Fitting a nanobody to an FAD-binding domain

The surface our binder covers is a set of beta strands bearing exposed hydrophobic side chains, bordered by loops that offer backbone groups for hydrogen bonding. It belongs to the FAD-binding FR-type domain of the electron transfer subunit of probable dihydroorotate dehydrogenase B (NAD(+)) from Methanocaldococcus jannaschii. The binder is a nanobody of 123 residues.

Target sequence: EKPVICRIKEIIEESPTVKTFVVDKDFDFKPGQFAMLWLPGVDEKPFGFSSKNSFSVARVGEFTKKMHELKEGDIIGVRGPYGTYFEP

Starting nanobody: QVQLVESGGGLAQAGGSLRLSCAASGRLSGIVNMAWFRQPPGKEREFVAAGAWSDDSTYYADSVKGRFTISRDNAKNTVYLQMNSLKPEDTAVYYCAAIKTIGGNPTNLDIYWGQGTQVTVSS

Co-folded model of the target and the binder:
Amino acid sequence: EKPVICRIKEIIEESPTVKTFVVDKDFDFKPGQFAMLWLPGVDEKPFGFSSKNSFSVARVGEFTKKMHELKEGDIIGVRGPYGTYFEP
Amino acid sequence: QVQLVESGGGLAQAGGSLRLSCAASGRLSGIVNMAWFRQPPGKEREFVAAGAWSDDSTYYADSVKGRFTISRDNAKNTVYLQMNSLKPEDTAVYYCAAIKTIGGNPTNLDIYWGQGTQVTVSS
């Protein structure tokens, strides 16, 4: 399983400490699942989906600080969806 | 913080079985999933299975569905991976992982890894 290479299409500043990253690929996730987000040369961490093509990231540590330094057009890797999910 | 200790790895023949254990201790609040990942020789670490912390829900990678079963003993805070019908391609270091929320934020997660346990399946 290799990461899906995604380009950031849009960055929405939700608050001074939260950004939503919209990517150029869609993922068929179910509520409660997570993806592993990969920053090349840095690390890989799990995040929940905000939509089929977006992730909301609160700046709370080194990985998320580096995520907040990204710009539109930058590349991230996405693996998943993984994990258990809620049945409506 | 949460601490994870794997056991049960070893050498198996193709078609055989192994059962891995992962004992969780420390700060267990906020865990949403316990999971197994594996890293085959010379390859990237890959997802194997996940179980919900709060109920019996499970999720499996396609490559192990029907052969591997994740389960949990709540009294011991221990997660198991029953691996049946083992194949040489199942050879890997198997890692237990806890996926936890950070500060109650449902979209920000972190992952905590055990030390890994080697599984070797010979033909």
């Amino acid at each position: 399983e290799k990461p899906v290479i995604c380009r950031i299409k849009e960055i929405i500043e939700e608050s001074p400490t939260v950004k939503t990253f919209v990517v150029d690929k869609d993922f068929d996730f179910k509520p409660g699942q997570f993806a592993m987000l990969w920053l090349p040369g840095v690390d890989e961490k799990p995040f929940g989906f905000s939509s089929k093509n977006s992730f909301s990231v609160a700046r709370v540590g080194e990985f998320t600080k580096k995520m907040h330094e990204l710009k539109e057009g930058d590349i991230i890797g996405v693996r998943g969806p993984y994990g258990t999910y809620f049945e409506p | 913080q949460v601490q994870l200790v794997e056991s049960g790895g070893g050498l198996a023949q193709a078609g055989g079985s192994l059962r891995l254990s992962c004992a969780a201790s420390g700060r267990l609040s906020g865990i949403v999933n316990m999971a197994w990942f594996r890293q085959p020789p010379g390859k990237e670490r890959e997802f194997v299975a996940a179980g919900a912390w709060s109920d019996d829900s499970t999720y499996y990678a396609d490559s192990v569905k029907g052969r591997f079963t994740i389960s949990r003993d709540n009294a011991k805070n221990t997660v198991y991976l029953q691996m049946n019908s083992l194949k040489p391609e199942d050879t890997a270091v198997y890692y237990c992982a806890a996926i936890k929320t950070i500060g109650g934020n449902p979209t920000n997660l972190d992952i905590y890894w055990g030390q890994g346990t080697q599984v070797t399946v010979s033909s």

Every structure and every gain or loss of binding here comes from computation, with no measurement to confirm it. Numbering runs sequentially along each chain and follows no antibody scheme.

At the start, the binder's CDR3 lies across target F34, M36 and P46, while its CDR1 and CDR2 meet the target loop from P81 to Y85. Mutations are always in the binder. Each variant is built on the best design so far, the baseline, and its mutations are kept only if it ranks higher.

Binder S57 in CDR2 rests on target T84, and L109 in CDR3 lies against target F34, P46 and F47. How should S57→R/L109→M rank against the starting design?

Result: Above it in predicted binding, so this becomes the baseline. R57 keeps target T84 and reaches F86, while M109 has the same partners as leucine. Arginine's reach may explain the gain, though the two mutations are not tested apart.

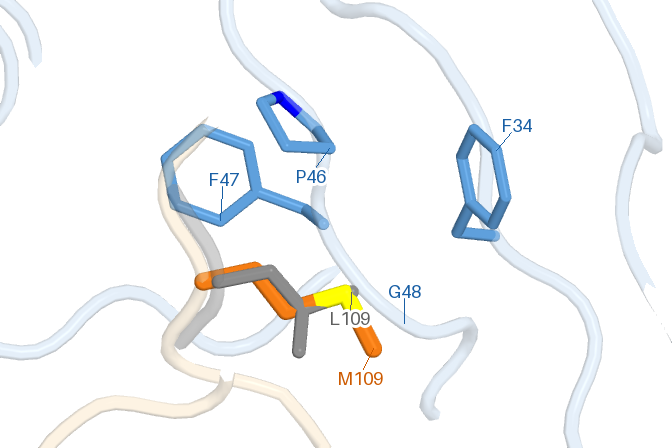
L109→M, with the old side chain gray, the new one orange, and target F34, P46, F47 and G48 blue. Each close-up shows one of several predicted models, with close polar atoms joined by dashes; the description keeps to bonds found in a majority of the models.

Binder M109 covers target F34, P46 and F47, and nearby I111 touches target M36 and P46. True or false: M109→L/I111→M would favor binding.

Result: False; it is predicted to disfavor binding strongly, and no reliable pose emerges. Since the starting design accommodates L109, suspicion falls on the flexible methionine at 111.

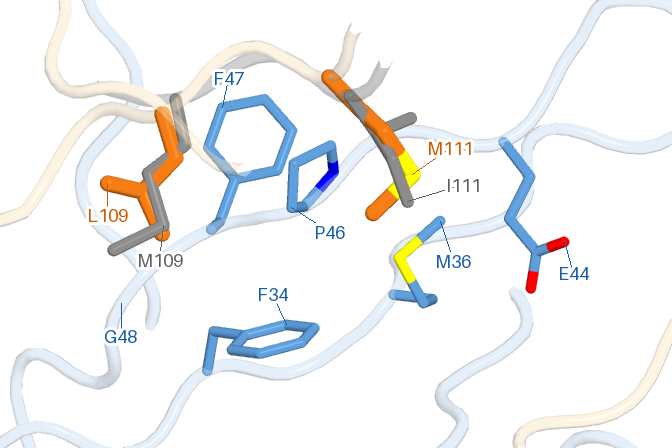
M109→L/I111→M beside target F34, M36, P46 and F47.

Binder A52 in CDR2 sits against target T84, and I111 against target M36 and P46. After A52→T/I111→V, how well does this nanobody bind?

Result: Probably far less well than before. The complex cannot be modelled with confidence. Threonine might crowd the target loop, or the shorter valine might leave a gap.

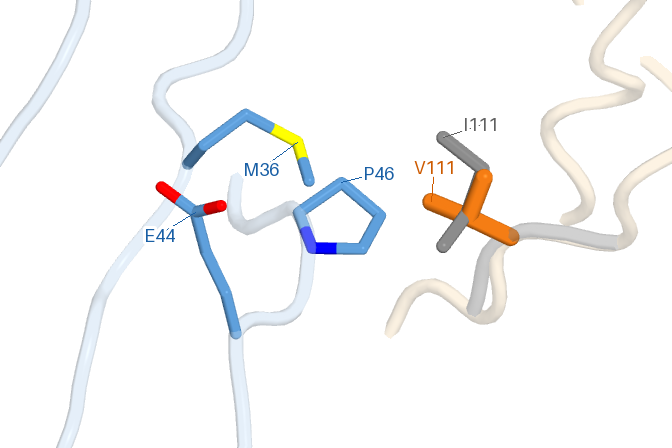
I111→V laid onto the baseline pose, near target M36, E44 and P46.

In CDR3, I102 touches target V60, while I111 meets target M36 and P46. Could you check whether I102→T/I111→L gives the target a stronger partner?

Result: No, a much weaker one is predicted. T102 has no stable contact. L111 keeps both partners, but neighboring D110 no longer packs against target K45. Lost hydrophobic contact at 102 and altered branching at 111 could both contribute.

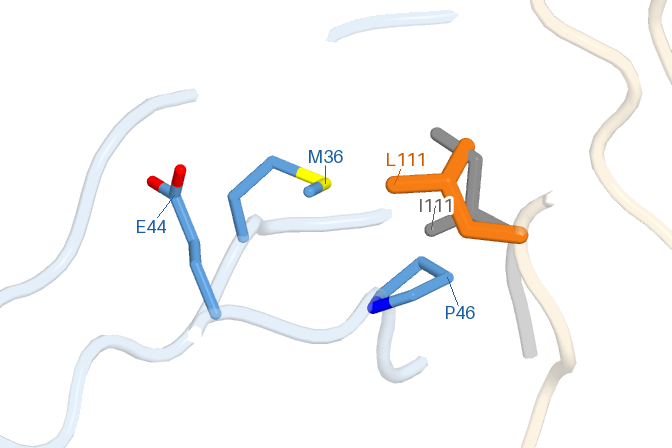
I111→L with target M36, E44 and P46.

Also in CDR3, P106 has no steady hold on the target, while N108 leans on target A58 and hydrogen bonds to its backbone. Does P106→R/N108→Q show enhanced affinity over the baseline?

Result: Yes, predicted affinity is enhanced, and both mutations carry forward. Q108 bonds to the backbone of target S56 and A58 and lies against V57 and A58, although binder T107 gives up its own bond to S56. R106 finds no steady partner. Glutamine's extra methylene plausibly helps it span the strand, but removing proline may also relax the loop.

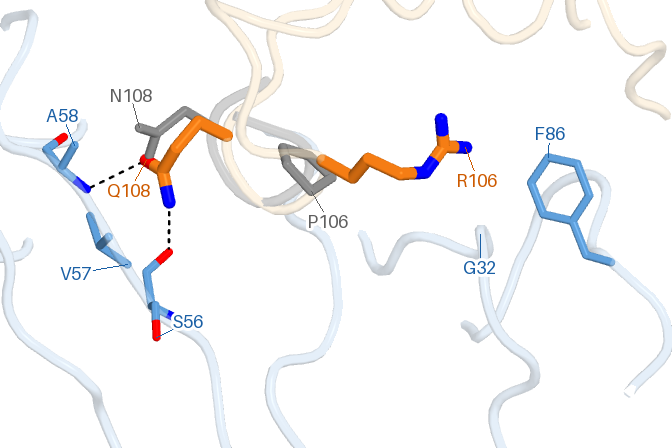
P106→R/N108→Q with target G32, S56, V57, A58 and F86.

Binder Y59 in CDR2 hydrogen bonds to the backbone of target P81 and lies along Y82 through Y85. In CDR3, I99 touches target F34. Where should Y59→L/I99→V rank against the baseline?

Result: Far below it in predicted binding. L59 retains only target G83, whereas V99 touches target F34 and P46. Losing tyrosine's broad ring and hydroxyl is the likelier cause.

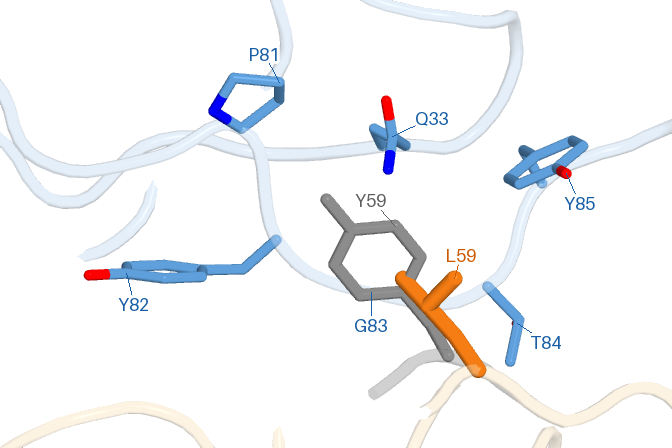
Y59→L beside the target loop from P81 to Y85.

Binder A52 contacts target T84, and T107 in CDR3 pairs backbone to backbone with target G48. True or false: A52→Q/T107→Q would favor binding.

Result: False; computed binding falls steeply, with no trustworthy pose to inspect. Glutamine may be too large at 52, or threonine's preference for an extended backbone may matter at 107.

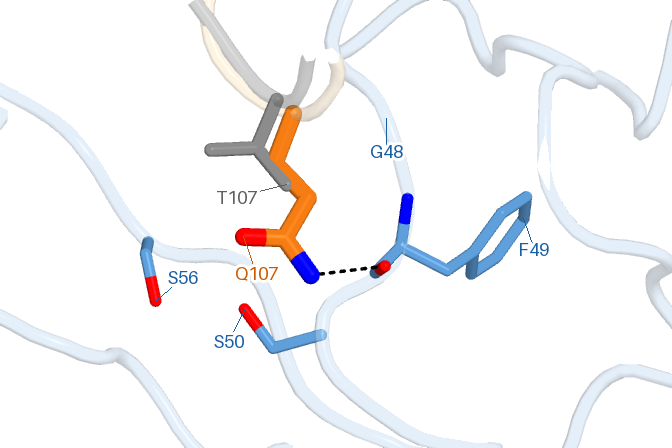
T107→Q near target G48, F49, S50 and S56.

Binder I99 rests on target F34, and R106 has no lasting contact. How well does the nanobody bind after I99→M/R106→Y?

Result: Probably much less well than before. Its placement on the target is uncertain, so contacts cannot tell us which mutation is responsible.

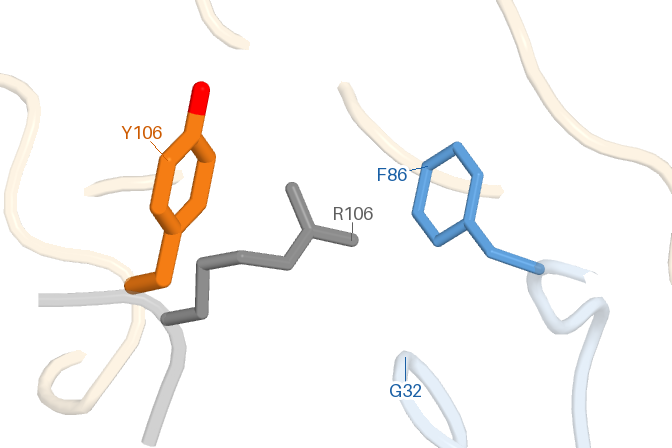
R106→Y laid onto the baseline pose, near target G32 and F86.

Binder V32 in CDR1 makes no steady contact, while R57 lies across target T84 and F86. Would V32→T/R57→Q give the target a stronger partner?

Result: No, a far weaker one in the prediction. Q57 keeps target T84 and bonds to the backbone of Y85 but loses F86. Binder Y59 also slips from target T84 and Y85. Arginine may support this whole patch, though T32 could act indirectly by reshaping CDR1.

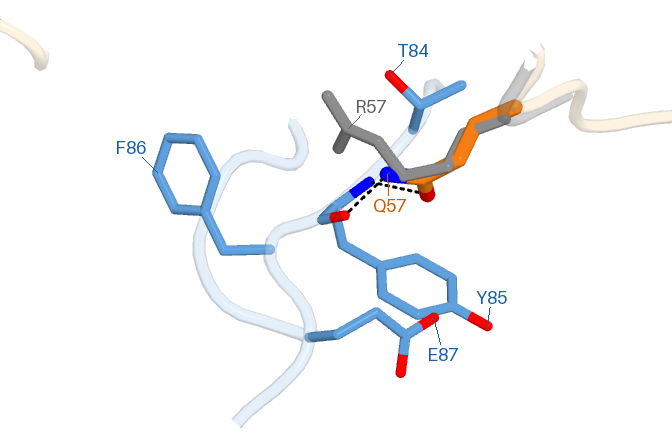
R57→Q with target T84, Y85, F86 and E87.

In CDR3, G103 has no regular partner, and M109 now touches target F34 and P46. Does G103→L/M109→L show enhanced affinity?

Result: Yes, computed affinity is enhanced, and this is the new baseline. L109 regains target F47 alongside F34 and P46. L103 makes no steady contact, but binder R106 now bonds to the backbone of target G32 and rests on F86. Replacing a flexible glycine may settle the loop, although we cannot separate that from leucine's return at 109.

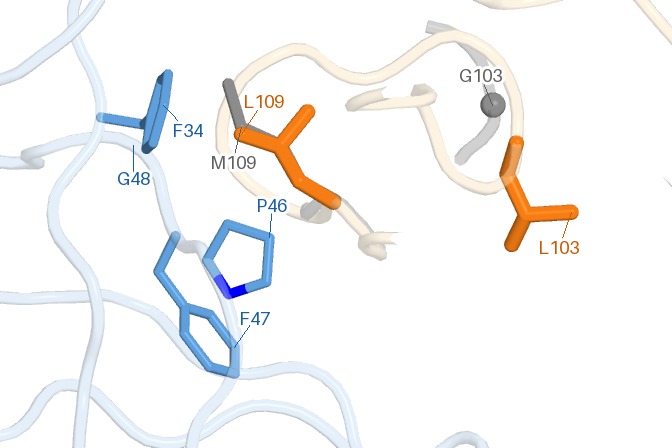
G103→L/M109→L with target F34, P46, F47 and G48.

Binder I99 and L109 share target F34, and L109 also covers target P46 and F47. How should I99→L/L109→F rank against the baseline?

Result: Below it in predicted binding. L99 adds target P46, and F109 keeps leucine's partners. However, binder T107 loses its packing against target G48, and Q108 loses its bond to target S56 and its contact with V57. The larger ring may be nudging its neighbors away.

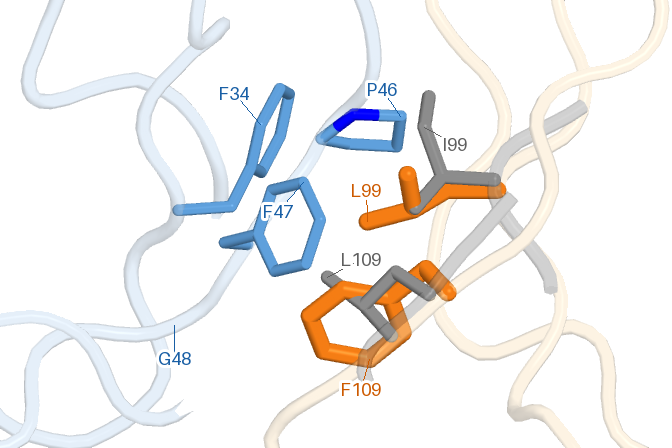
I99→L/L109→F against target F34, P46, F47 and G48.

Binder R57 now bonds to the backbone of target Y85 besides touching T84 and F86, and L109 sits on target F34, P46 and F47. True or false: R57→S/L109→I would favor binding.

Result: False; a large loss is predicted, and no convincing pose appears. Serine lacks arginine's reach, but the starting design docks with it, so isoleucine's branch close to the backbone may also fit poorly at 109.

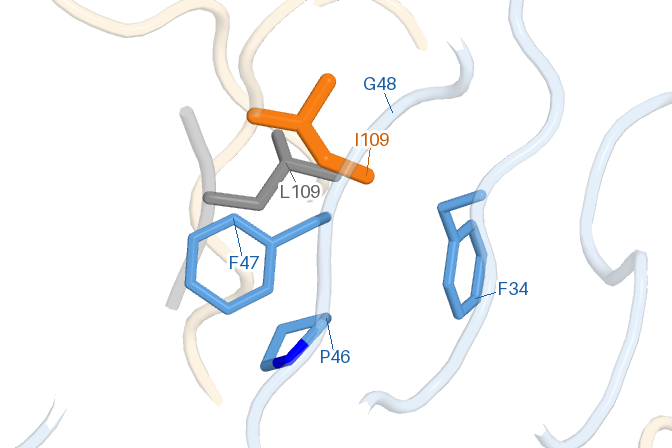
L109→I beside target F34, P46, F47 and G48.

Binder Y59 lines the target loop from P81 to Y85, while L109 covers target F34, P46 and F47. After Y59→W/L109→N, what binding do you expect?

Result: Probably far weaker than before, and the pose is unresolved. Tryptophan is bulkier and lacks the hydroxyl, while asparagine brings a polar amide to a hydrophobic patch. Either could be costly.

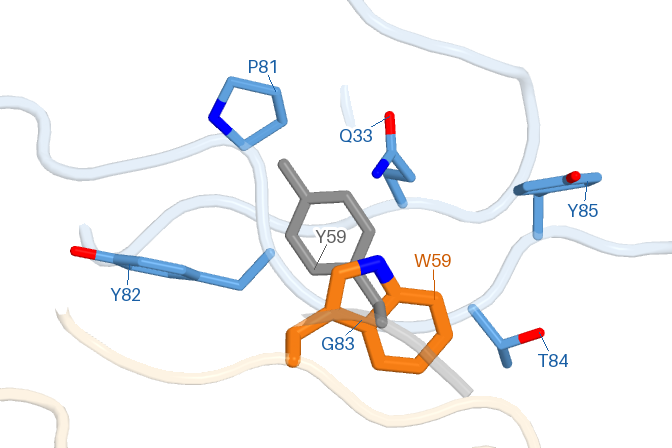
Y59→W with target Q33 and P81 through Y85.

In CDR2, A50 only grazes target G83 and T84, in the loop that Y59 lies along and bonds to at P81. Does A50→W/Y59→F give the target a stronger partner?

Result: No, a much weaker one is computed. W50 reaches target F34, Y82 and G83, but F59 keeps only target Y85 and cannot make the hydrogen bond. The added bulk may displace the ring at 59, and the new contacts apparently fail to compensate.

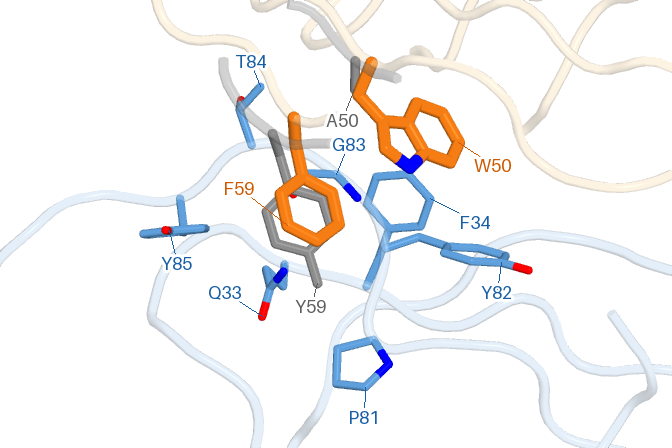
A50→W/Y59→F with target F34 and P81 through Y85.

Binder A52 meets target T84, and I99 meets target F34. Does A52→S/I99→L show enhanced affinity over the baseline?

Result: No, predicted affinity is diminished. S52 only brushes target T84, while L99 touches target F34 and P46. A nonpolar methyl may suit 52 better, but both variants containing L99 rank lower, so leucine may share the blame.

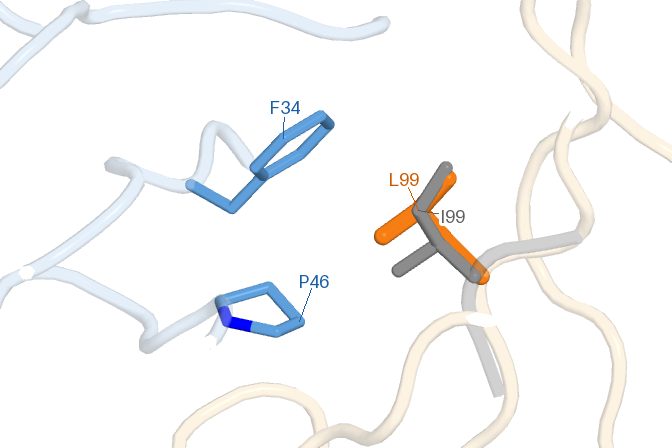
I99→L against target F34 and P46.

Binder R106 bonds to the backbone of target G32 and touches F86, while I111 rests on target M36 and P46. Where would you rank R106→K/I111→M?

Result: Far below the baseline in predicted binding. K106 holds neither partner, suggesting that positive charge alone cannot replace arginine's flat, hydrogen-bonding guanidinium group. M111 keeps isoleucine's partners, yet every variant altered at 111 fares badly, so its shape may matter too.

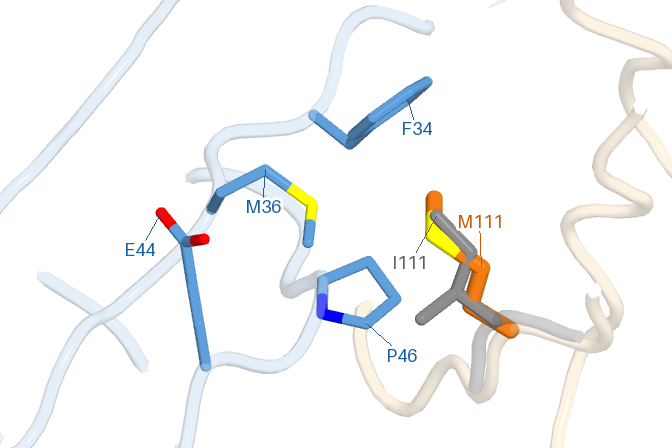
I111→M with target F34, M36, E44 and P46.

Binder R57 engages target T84 through F86, and Q108 engages target S56 through A58, both using packing and hydrogen bonds to backbone. True or false: R57→I/Q108→Y would favor binding.

Result: False; it is expected to disfavor binding. I57 touches only target T84, and Y108 rests on target S56 and A58 without bonding to them. Packing alone seems a poor substitute for the lost hydrogen bonds.

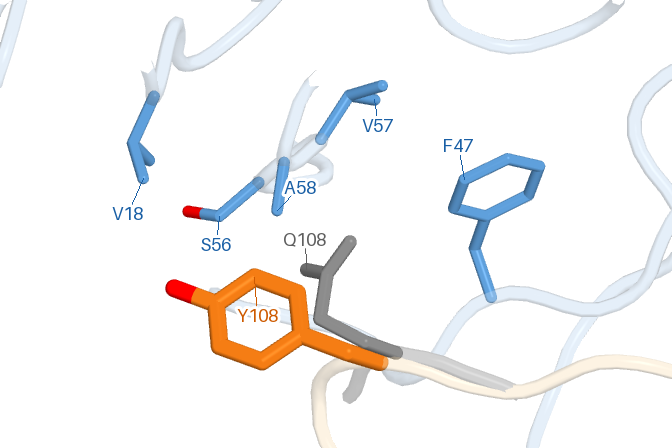
Q108→Y near target S56, V57 and A58.

Binder Y59 bonds to target P81 and covers Y82 through Y85, while I99 touches target F34. After Y59→F/I99→F, how well does the nanobody bind?

Result: Probably far less well than before. F59 retains only target Y82 and G83, and F99 touches target F34 and P46. The pose shifts, breaking the bonds from binder R45 to target R79 and from binder R106 to target G32. The missing hydroxyl, the extra bulk at 99, or both may drive that movement.

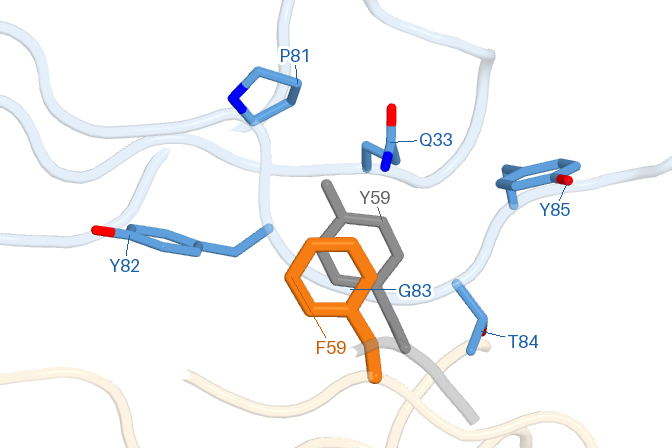
Y59→F beside target Q33 and P81 through Y85.

The best design overall is S57→R/G103→L/P106→R/N108→Q, with position 109 back at its original leucine. It is predicted to bind far better than the start, and its interface is modelled with confidence.

Final nanobody: QVQLVESGGGLAQAGGSLRLSCAASGRLSGIVNMAWFRQPPGKEREFVAAGAWSDDRTYYADSVKGRFTISRDNAKNTVYLQMNSLKPEDTAVYYCAAIKTILGNRTQLDIYWGQGTQVTVSS

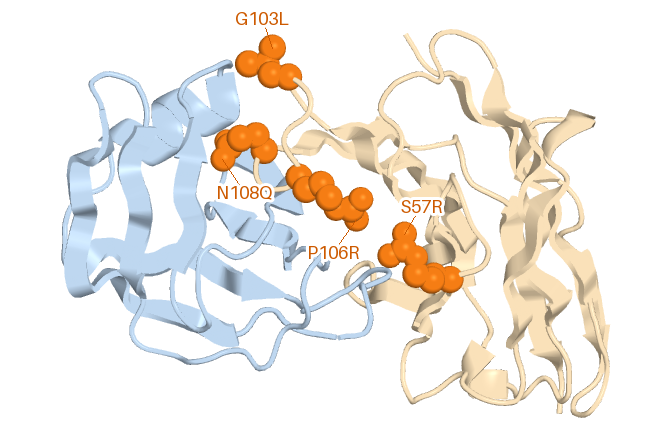
The final complex, with the target pale blue, the binder pale orange and side chains that differ from the start as orange spheres.

So what does this target want from a binder? Over the hydrophobic patch formed by target F34, M36, P46 and F47, the predictions favor medium-sized aliphatic side chains: isoleucine at binder 99 and 111, and leucine at 109, where methionine also appears acceptable. Along the target loop from P81 to F86, they favor tyrosine at binder 59 for its ring and hydroxyl, a long arginine at 57, and small alanines at 50 and 52.

They also favor hydrogen bonds to exposed target backbone, supplied by binder R106, T107 and Q108, with L103 perhaps helping to shape that loop. Further support, never tested by mutation, comes from binder N33 on target T84, binder R45 and F47 on target R79 and Y82 respectively, and the salt bridge from binder D110 to target K45.

The predictions argue against replacing binder Y59 or I111, shortening either arginine at 57 or 106, adding bulk at 50, 52 or 99, or making 102 or 109 polar. Because every variant carries a pair of mutations, these preferences remain inferences, but together they suggest judging a new contact by what it costs the rest of the interface.